# Fitting an antibody to an ACT domain

Let's begin with the surface our antibody covers: a helical face and its neighboring loops and strands, on an ACT domain-containing protein from Acidithiobacillus.

Here is the target: MDSLDCDALPEQIITLIVRDEPGTLFLISSVFSNRGISMRSIHLHEEPVLRHGLSCTRLVIRFFGEDGRKKIISRLLSRLDCVIESSVSG

And here is the starting antibody Fv: VH: QVQLEQSGAEVKKPGSSVKVSCKASGPTPISPRQSWVRQAPGQGLEWMGRIAPSYNIANYAQKFQGRVTFTADKSTATSYMELRSLKSEDTAVYYCARDVLTPYEIDPEVWGLGTTVTVSS VL: DIVMTQSPLSLPVIPGEPASISCRSSQSLLNSNGTNRLDWYLQKPGQSPQLLIYLAEERQSGVPDRFSGSGSGTDFTLTISRVEAEDVGVYYCLQYLQPPAKTFGGGTKLEIK

The two are predicted to dock like this:
């Protein structure tokens, strides 16, 4: 954590099932950057997941922010045509 | 703001094909997605499919699978919809619509003004 | 395929009165994170469609607060609390449960009585 910026903000986790197609990560990251949120990590699981006959990938994204910020990001991600599922823990 | 400029009206005979263009201008969006939607006279909106123009990856509605092709030319920021084996029921206004992301707007959507295609003998 | 049914087909209203438009889907549009993948559009006479409501209940930027969306699962409602003359046009719901696929409802024409 950078000592200059994260004033005790909780770490948030969003888990997504996303389509395996070019540009998916750009769209997802743009939702965060348009809100001025730096992702702390993004992990793609190697195991493919099948949804409605489409090849998909599980993403786990960590970032610092309040619970309200997590809710907003999760709703925005639900509008992207590359996001099949968005799981909320909490 | 992104603007979408569509090609002019077309009159076609049954059995021919039509190619409608949609040129984007303004701020360059990150990884845009674009739908094609048509509207027959006095009828509702009908989604035809979408394209990811940066990658020329398209998905089509089942009704149009095999009759329509979407393409894009990234260098000119122009996408195309070609509909083949035209019938009179293909007479419609054809729209392109883009989802764009900008620093100041969340999930903005921009529509072209539409291209009238008339199929008559 | 997901079938979208709107009612009524035509809705004559008196300016200043409320209006309510219904949309029903053949499958639940509810995502696992509690959002409904349904949008509402307005097409004013002679214009391209414009987005009003996304995720069933969220107003798009610039849309007056007299417009509201409600409902969940298979039944959704667009409400206009006080209809104005500029609200005339055809209202469409749009589902996107299984992206990239989308389906419009048949439309509801709102007109001044």
């Amino acid at each position: 954590m950078d000592s200059l910026d994260c004033d005790a903000l909780p770490e948030q986790i969003i888990t997504l099932i996303v389509r395996d197609e070019p540009g998916t990560l750009f769209l997802i990251s743009s939702v965060f950057s348009n809100r001025g949120i730096s992702m702390r990590s993004i992990h793609l699981h190697e195991e493919p997941v099948l949804r409605h006959g489409l090849s998909c990938t599980r993403l786990v994204i960590r970032f610092f922010g309040e619970d309200g910020r997590k809710k907003i990001i999760s709703r925005l991600l639900s509008r992207l045509d590359c996001v099949i599922e968005s799981s909320v823990s909490g | 703001q992104v603007q979408l400029e569509q090609s002019g009206a077309e009159v076609k005979k049954p059995g021919s094909s039509v190619k409608v263009s949609c040129k984007a201008s303004g701020p360059t969006p990150i990884s845009p997605r674009q739908s094609w939607v048509r509207q027959a006279p006095g009828q509702g909106l009908e989604w035809m499919g979408r394209i990811a123009p940066s990658y020329n990856i398209a998905n089509y509605a089942q009704k149009f699978q095999g009759r329509v092709t979407f393409t894009a030319d990234k260098s000119t920021a122009t996408s195309y919809m070609e509909l083949r084996s035209l019938k009179s029921e293909d007479t419609a206004v054809y729209y392109c619509a883009r989802d764009v992301l900008t620093p100041y707007e969340i999930d903005p959507e921009v529509w072209g003004l539409g291209t009238t295609v008339t199929v008559s003998s | 395929d997901i079938v979208m049914t709107q009612s009524p087909l035509s809705l004559p209203v008196i300016p200043g009165e409320p209006a309510s438009i219904s949309c029903r889907s053949s499958q639940s549009l509810l995502n696992s994170n509690g959002t409904n993948r349904l949008d509402w559009y307005l097409q004013k006479p002679g214009q391209s469609p414009q987005l009003l409501i996304y995720l069933a209940e969220e107003r798009q930027s610039g849309v007056p607060d007299r417009f509201s969306g409600s409902g969940s699962g298979t039944d959704f409602t667009l409400t206009i609390s006080r209809v104005e003359a500029e609200d005339v046009g055809v209202y469409y719901c749009l589902q996107y449960l299984q992206p990239p696929a989308k389906t419009f409802g048949g439309g509801t024409k709102l007109e001044i009585k």

Numbering runs sequentially along each chain. At the outset, the light chain lies over the target's Arg75, Ser78 and Arg79 and reaches its strand at Ser86. The heavy chain meets the target's Glu21, Pro22, Gly23 and Asp81.

All structures here are computed, and every verdict on binding is a prediction from the modeled interface, not a measurement. A script picks the mutations, and each mutant is built on the running best, which changes only when a mutant beats it.

## 1. Light Tyr54→Thr

Against the target, light Tyr54→Thr is predicted to perform on par with the running best. This framework tyrosine packs against target Arg79. Threonine keeps that contact and adds a hydrogen bond, while light Glu57 loses its salt bridge to target Arg75. The changes may offset each other, and we keep tyrosine.

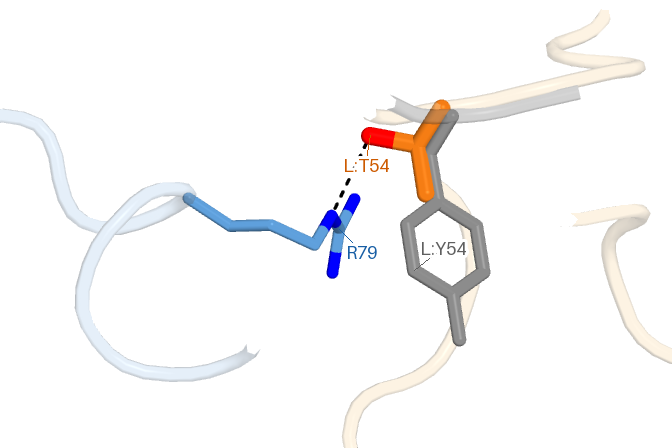
Light Tyr54→Thr beside target Arg79, with the old side chain gray, the new one orange and target residues blue. Each close-up shows one of several predicted models, with close polar atoms joined by dashes; some don't hold up in repeat predictions, and the text doesn't count them.

## 2. Heavy Pro103→Ala/light Tyr96→Trp

We annotate heavy Pro103→Ala/light Tyr96→Trp as strongly affinity-reducing in the model. The CDR-H3 proline only grazes target Asn34, and the CDR-L3 tyrosine brushes target Ser78 and Arg79. The mutant has no reliable pose. Losing proline's rigidity or adding tryptophan's bulk could be responsible, but we cannot separate them.

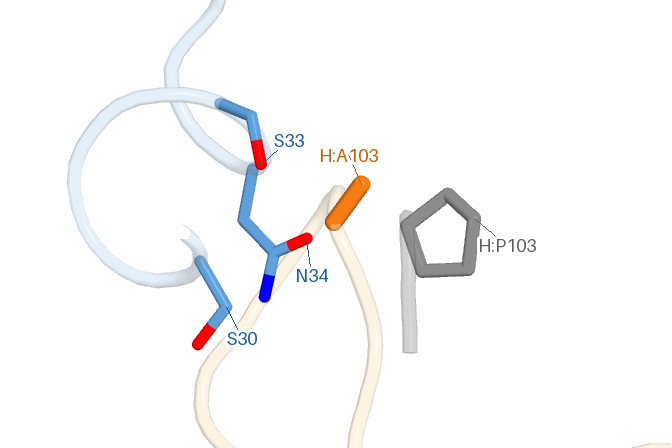
Heavy Pro103→Ala, overlaid on the earlier pose, with target Ser30, Ser33 and Asn34.

## 3. Heavy Pro103→Leu/light Asn31→His/light Pro99→Val

The predicted effect of heavy Pro103→Leu/light Asn31→His/light Pro99→Val on binding is sharply negative. Beforehand, heavy Pro103 and light Asn31 touch the target only faintly, while light Pro99 rests on target Asp81. Afterward, the model cannot place the antibody with confidence. Replacing both prolines may loosen their loops, though that is conjecture.

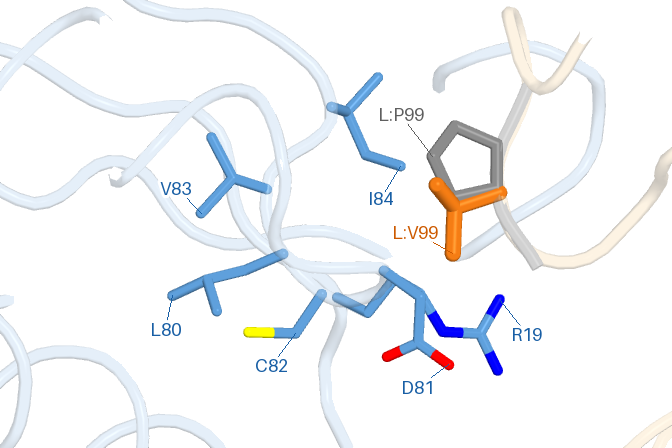
Light Pro99→Val, overlaid on the earlier pose, with target Arg19 and Leu80 through Ile84.

## 4. Heavy Thr102→Gly/heavy Ile106→His/light Glu58→Phe

We evaluate heavy Thr102→Gly/heavy Ile106→His/light Glu58→Phe, and the computed call is favorable. This becomes the running best.

In CDR-H3, Thr102 grazes target Asn34 and Ile106 packs on target Leu76, but neither replacement holds a steady contact. In CDR-L2, phenylalanine keeps the packing against target Arg75 and gives up glutamate's salt bridge. Light Glu57 loses its bridge to that arginine too, and light Gln98 loses a hydrogen bond to target His52. An aromatic ring can pair well with arginine's flat, charged tip, yet these contacts hardly explain the gain, and no single mutation gets the credit.

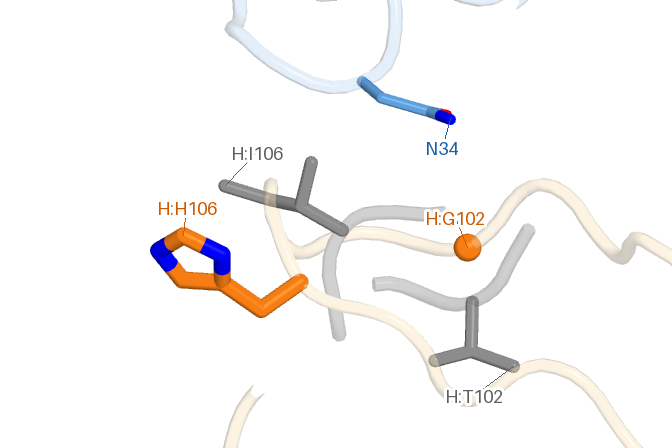
Heavy Ile106→His and Thr102→Gly near target Asn34, with the old binder overlaid on the new pose.

## 5. Light Arg37→Lys

In this model, light Arg37→Lys leaves the antibody no better or worse at binding. The CDR-L1 arginine hydrogen-bonds to the backbone of target Ser78, Val83 and Ile84. Lysine keeps the Val83 and Ile84 bonds, suggesting that either positive donor can serve here. Light Thr35 loses its bond to target Ser78, some packing appears elsewhere, and arginine stays.

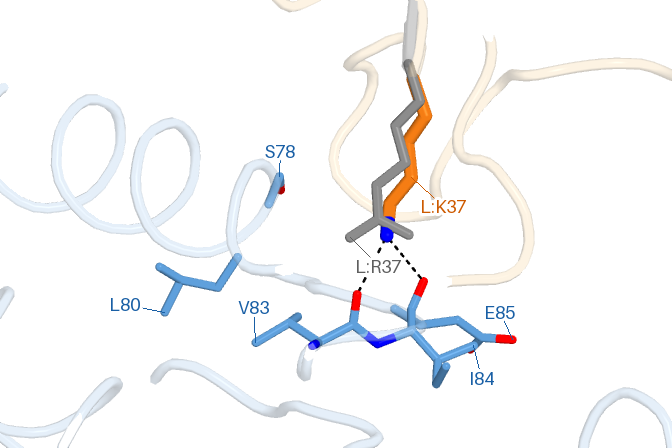
Light Arg37→Lys with target Ser78, Val83 and Ile84.

## 6. Heavy Tyr55→Phe

Judged against the running best, the predicted effect of heavy Tyr55→Phe is neutral. Either ring at this CDR-H2 position lies against target Pro22 and Gly23, so the hydroxyl seems dispensable. We stay with tyrosine.

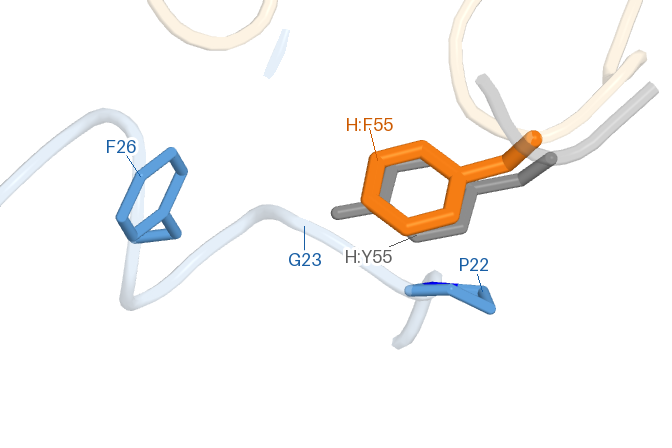
Heavy Tyr55→Phe with target Pro22, Gly23 and Phe26.

## 7. Heavy Leu101→Phe/light Leu55→Tyr/light Gln98→Arg

Heavy Leu101→Phe/light Leu55→Tyr/light Gln98→Arg is predicted to perform far worse than the running best. Heavy Leu101 packs against target Leu80, light Leu55 against target Arg75, Ser78 and Arg79, and light Gln98 against target His52. All the replacements are larger, and no dependable pose emerges. Crowding is plausible, but we cannot say where.

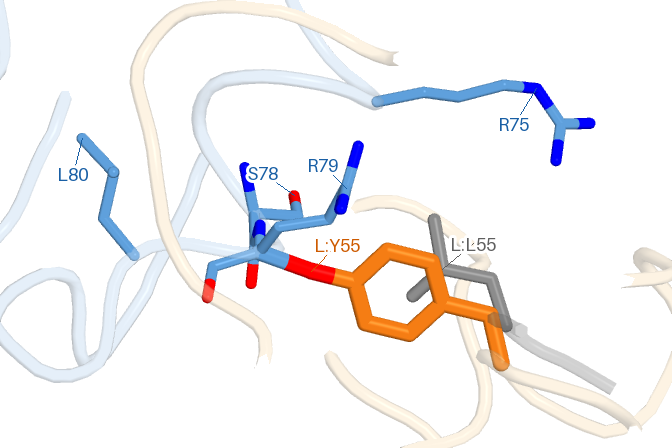
Light Leu55→Tyr with target Arg75, Ser78, Arg79 and Leu80.

## 8. Heavy Gly102→Asn/light Phe58→Gly

For heavy Gly102→Asn/light Phe58→Gly, the computed annotation is strongly affinity-reducing. Heavy Gly102 has no steady contact, whereas light Phe58 covers target Arg75. The mutant's placement is uncertain. Removing the ring may leave that arginine uncovered, or asparagine may restrict a loop that benefits from glycine's flexibility.

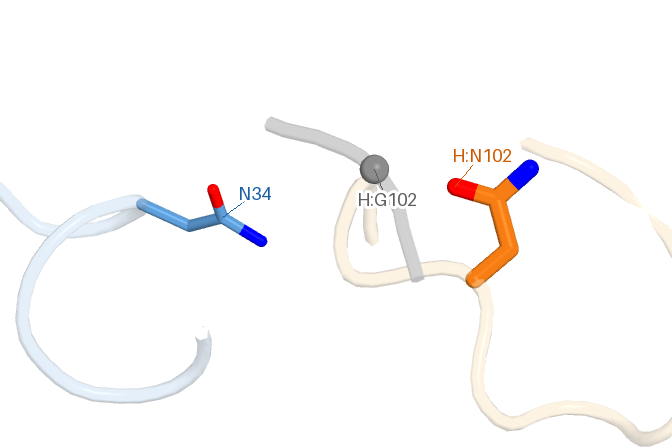
Heavy Gly102→Asn, overlaid on the earlier pose, near target Asn34.

## 9. Heavy Arg33→Asp

The modeled effect of heavy Arg33→Asp on binding is negative. This CDR-H1 arginine forms salt bridges with target Glu21 and Asp81 and packs on target Leu27. Aspartate gives those up and puts its own negative charge beside Asp81. Light Lys102 picks up a bridge to that residue, but the light chain also loses hydrogen bonds to target Ser74 and Ser78. The likely lesson is that this acidic patch prefers a positive partner.

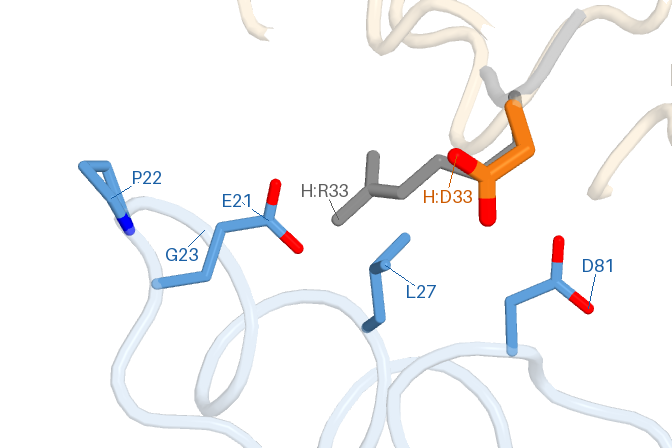
Heavy Arg33→Asp with target Glu21, Leu27 and Asp81.

## 10. Heavy Arg33→Lys/heavy Leu101→Ala/light Ser32→Arg

For heavy Arg33→Lys/heavy Leu101→Ala/light Ser32→Arg, the predicted call is strongly unfavorable. Lysine preserves the charge facing target Glu21 and Asp81, alanine shortens the side chain resting on target Leu80, and arginine replaces a small serine bonded to the backbone of target Ser86. With no trustworthy pose and the mutations entangled, we cannot tell whether lysine alone would do.

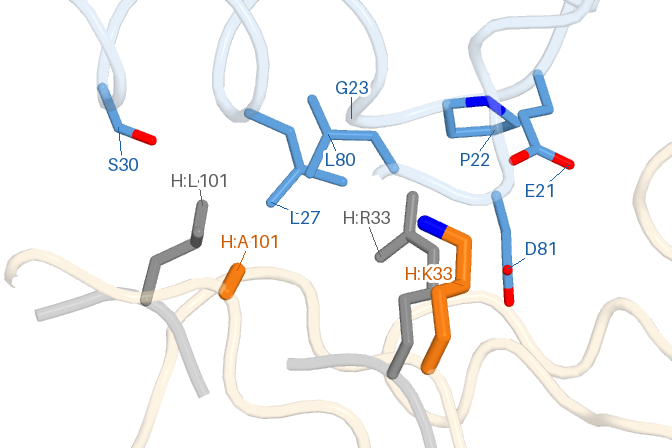
Heavy Arg33→Lys and Leu101→Ala with target Glu21, Leu27, Leu80 and Asp81.

## 11. Heavy Glu105→Phe/light Asn33→Tyr

In this model, heavy Glu105→Phe/light Asn33→Tyr appears to leave the antibody much worse at binding. Heavy Glu105 packs on target Leu76, and light Asn33 hydrogen-bonds with target Ser74, Ser78 and Ser86. The mutant finds no convincing pose. A tyrosine would probably struggle to reproduce that compact polar network, although the heavy mutation may contribute.

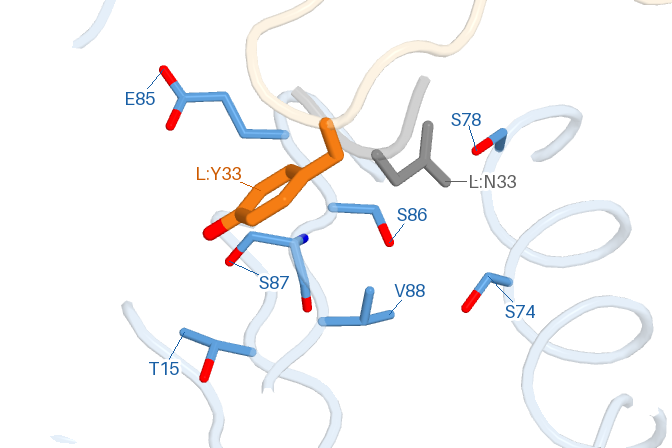
Light Asn33→Tyr, overlaid on the earlier pose, with target Ser74, Ser78 and Ser86.

## 12. Heavy Ile57→Val/light Thr35→Ser

Compared with the running best, heavy Ile57→Val/light Thr35→Ser has a neutral predicted effect. Each side chain loses a methyl group. Valine still packs against target Pro22, but serine drops threonine's hydrogen bond to target Ser78, and light Asn33 loses its bond to the target's Ser74 backbone. Those bonds seem expendable here. Neither mutation is carried forward.

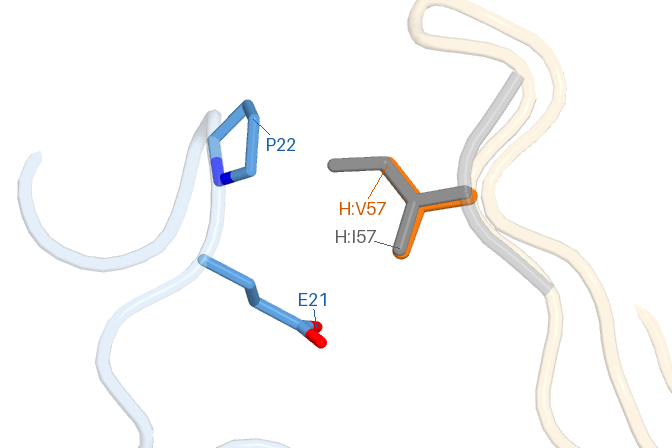
Heavy Ile57→Val with target Glu21 and Pro22.

## 13. Light Asn31→Leu

Against the target, light Asn31→Leu is predicted to outperform the running best, and it takes over. By now this CDR-L1 asparagine hydrogen-bonds to target Ser78, which leucine merely brushes. Light Gln98 regains its bond to target His52, while light Asn33 loses the one to the target's Ser74 backbone. The contacts offer no clear explanation for the gain.

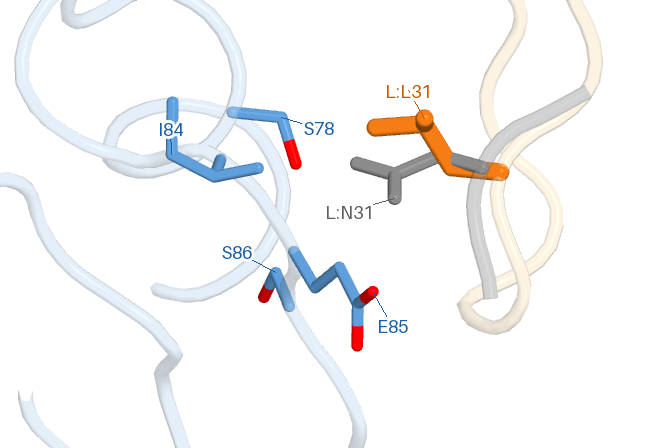
Light Asn31→Leu with target Ser78, Ile84, Glu85 and Ser86.

## 14. Heavy Tyr55→Leu

Our predicted annotation for heavy Tyr55→Leu is affinity-reducing. Tyrosine lies against target Pro22 and Gly23, and leucine scarcely reaches them. Heavy Pro32 also loses its packing on target Leu27, and new contacts with target Phe26 and Arg75 do not make up the difference. Remember that phenylalanine was tolerated: this spot seems to want a flat aromatic face, beyond simple hydrophobicity.

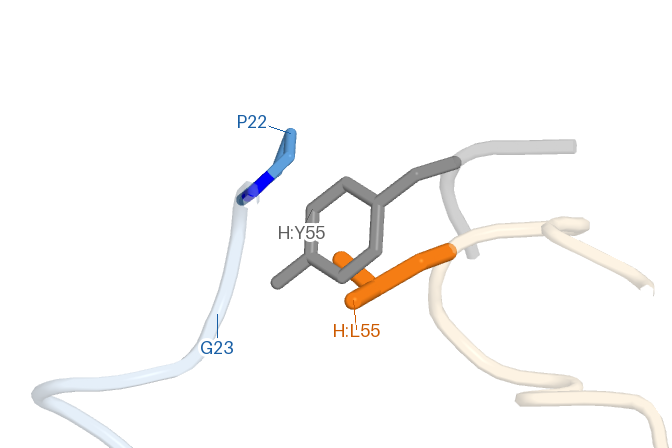
Heavy Tyr55→Leu with target Pro22 and Gly23.

## 15. Light Tyr96→Phe/light Pro99→Tyr

The computed effect of light Tyr96→Phe/light Pro99→Tyr on binding is positive, and both mutations join the running best. Where Tyr96 only brushed the surface, phenylalanine packs against target Arg79 and Asp81. Where Pro99 rested on target Asp81, tyrosine spreads across target Arg19, Leu54, Asp81, Cys82 and Ile84, and hydrogen-bonds to Glu21.

Meanwhile, heavy Arg50 loses its salt bridge to target Glu21, but also its repulsive approach to target Arg19. The broader CDR-L3 packing plausibly drives the gain, though neither mutation is tested alone.

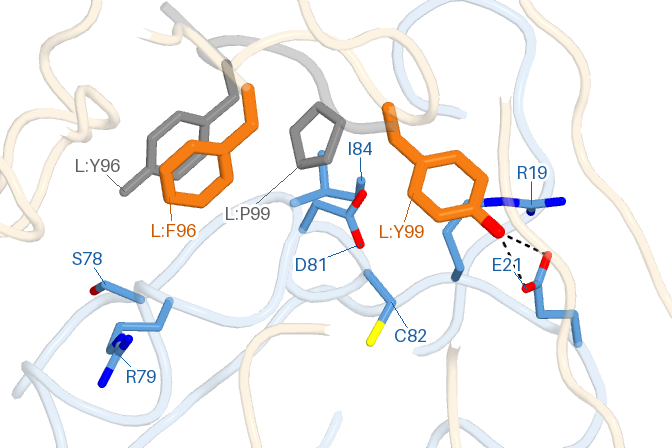
Light Pro99→Tyr and Tyr96→Phe with target Arg19, Glu21, Arg79, Asp81, Cys82 and Ile84.

## 16. Heavy Ser31→Leu/heavy Tyr104→Gly/light Leu97→Tyr

We evaluate heavy Ser31→Leu/heavy Tyr104→Gly/light Leu97→Tyr, and the modeled call is neutral. Of the old residues, only heavy Tyr104 even grazes the target, at Asn34, and none of the new ones makes steady contact. Some packing slips elsewhere, but these side chains appear peripheral. The running best stands.

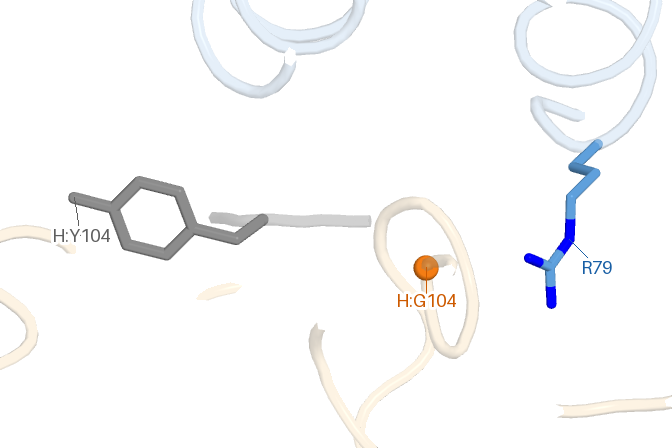
Heavy Tyr104→Gly near target Arg79, with the old binder overlaid on the new pose.

## 17. Heavy Asp99→Gln

In this model, heavy Asp99→Gln leaves binding about where it was. Aspartate has no steady contact, and glutamine just reaches target Arg79 and Leu80. CDR-H3 gains backbone hydrogen bonds to target Arg35, but loses a salt bridge there, a bond to target Asn34 and packing on target Leu80. Heavy Arg50 regains its bridge to target Glu21. It looks like an even trade, and aspartate stays.

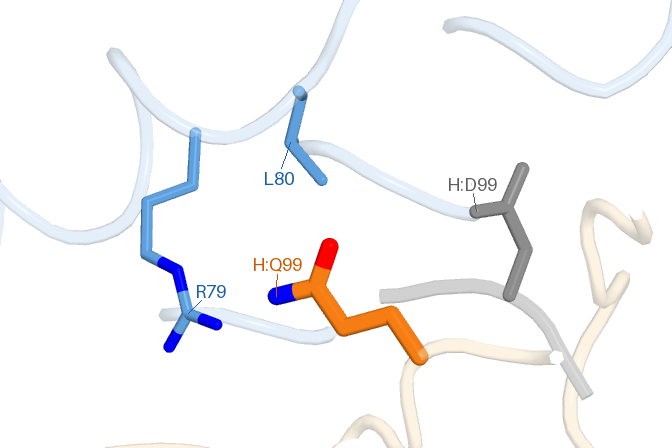
Heavy Asp99→Gln with target Arg79 and Leu80.

## What this target wants

The best design overall is mutant 15, carrying heavy Thr102→Gly/Ile106→His and light Asn31→Leu/Glu58→Phe/Tyr96→Phe/Pro99→Tyr. It is predicted to bind far better than the start, with a confidently modeled interface.

Here is its sequence: VH: QVQLEQSGAEVKKPGSSVKVSCKASGPTPISPRQSWVRQAPGQGLEWMGRIAPSYNIANYAQKFQGRVTFTADKSTATSYMELRSLKSEDTAVYYCARDVLGPYEHDPEVWGLGTTVTVSS VL: DIVMTQSPLSLPVIPGEPASISCRSSQSLLLSNGTNRLDWYLQKPGQSPQLLIYLAEFRQSGVPDRFSGSGSGTDFTLTISRVEAEDVGVYYCLQFLQYPAKTFGGGTKLEIK

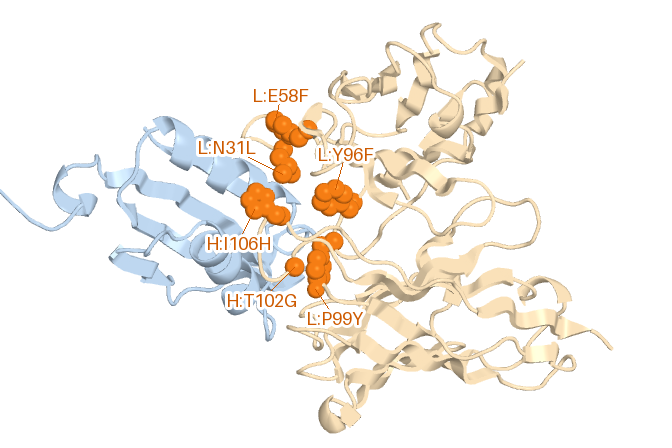
The final complex, with the target pale blue, the binder pale orange and side chains that differ from the start as orange spheres.

So what do the predictions favor? First, aromatic cover. Heavy 55 wants tyrosine or phenylalanine over target Pro22 and Gly23. Light Phe58 lies on target Arg75, light Phe96 on Arg79 and Asp81, and light Tyr99 across the patch around Arg19 and Ile84, though these light-chain rings arrive in combinations and their individual worth is unknown.

Second, they favor matching the polar surface. Heavy Arg33 and Arg50 supply positive charge to target Glu21 and Asp81. Light 37 takes arginine or lysine to bond with the target's backbone, and the small, polar light Ser32 and Asn33 hold the strand at target Ser86. Nearby, light 31 does better as leucine than asparagine, for unclear reasons.

Finally, the predictions argue against an acid at heavy 33 and against swapping the ring at heavy 55 for leucine. More tentatively, avoid resizing heavy Leu101 and light Leu55, which pack on target Leu80 and the adjoining helix, putting bulk at light 32 or 33, or replacing heavy Pro103. Those changes appear only in combined mutants, and each of those is predicted to bind far worse.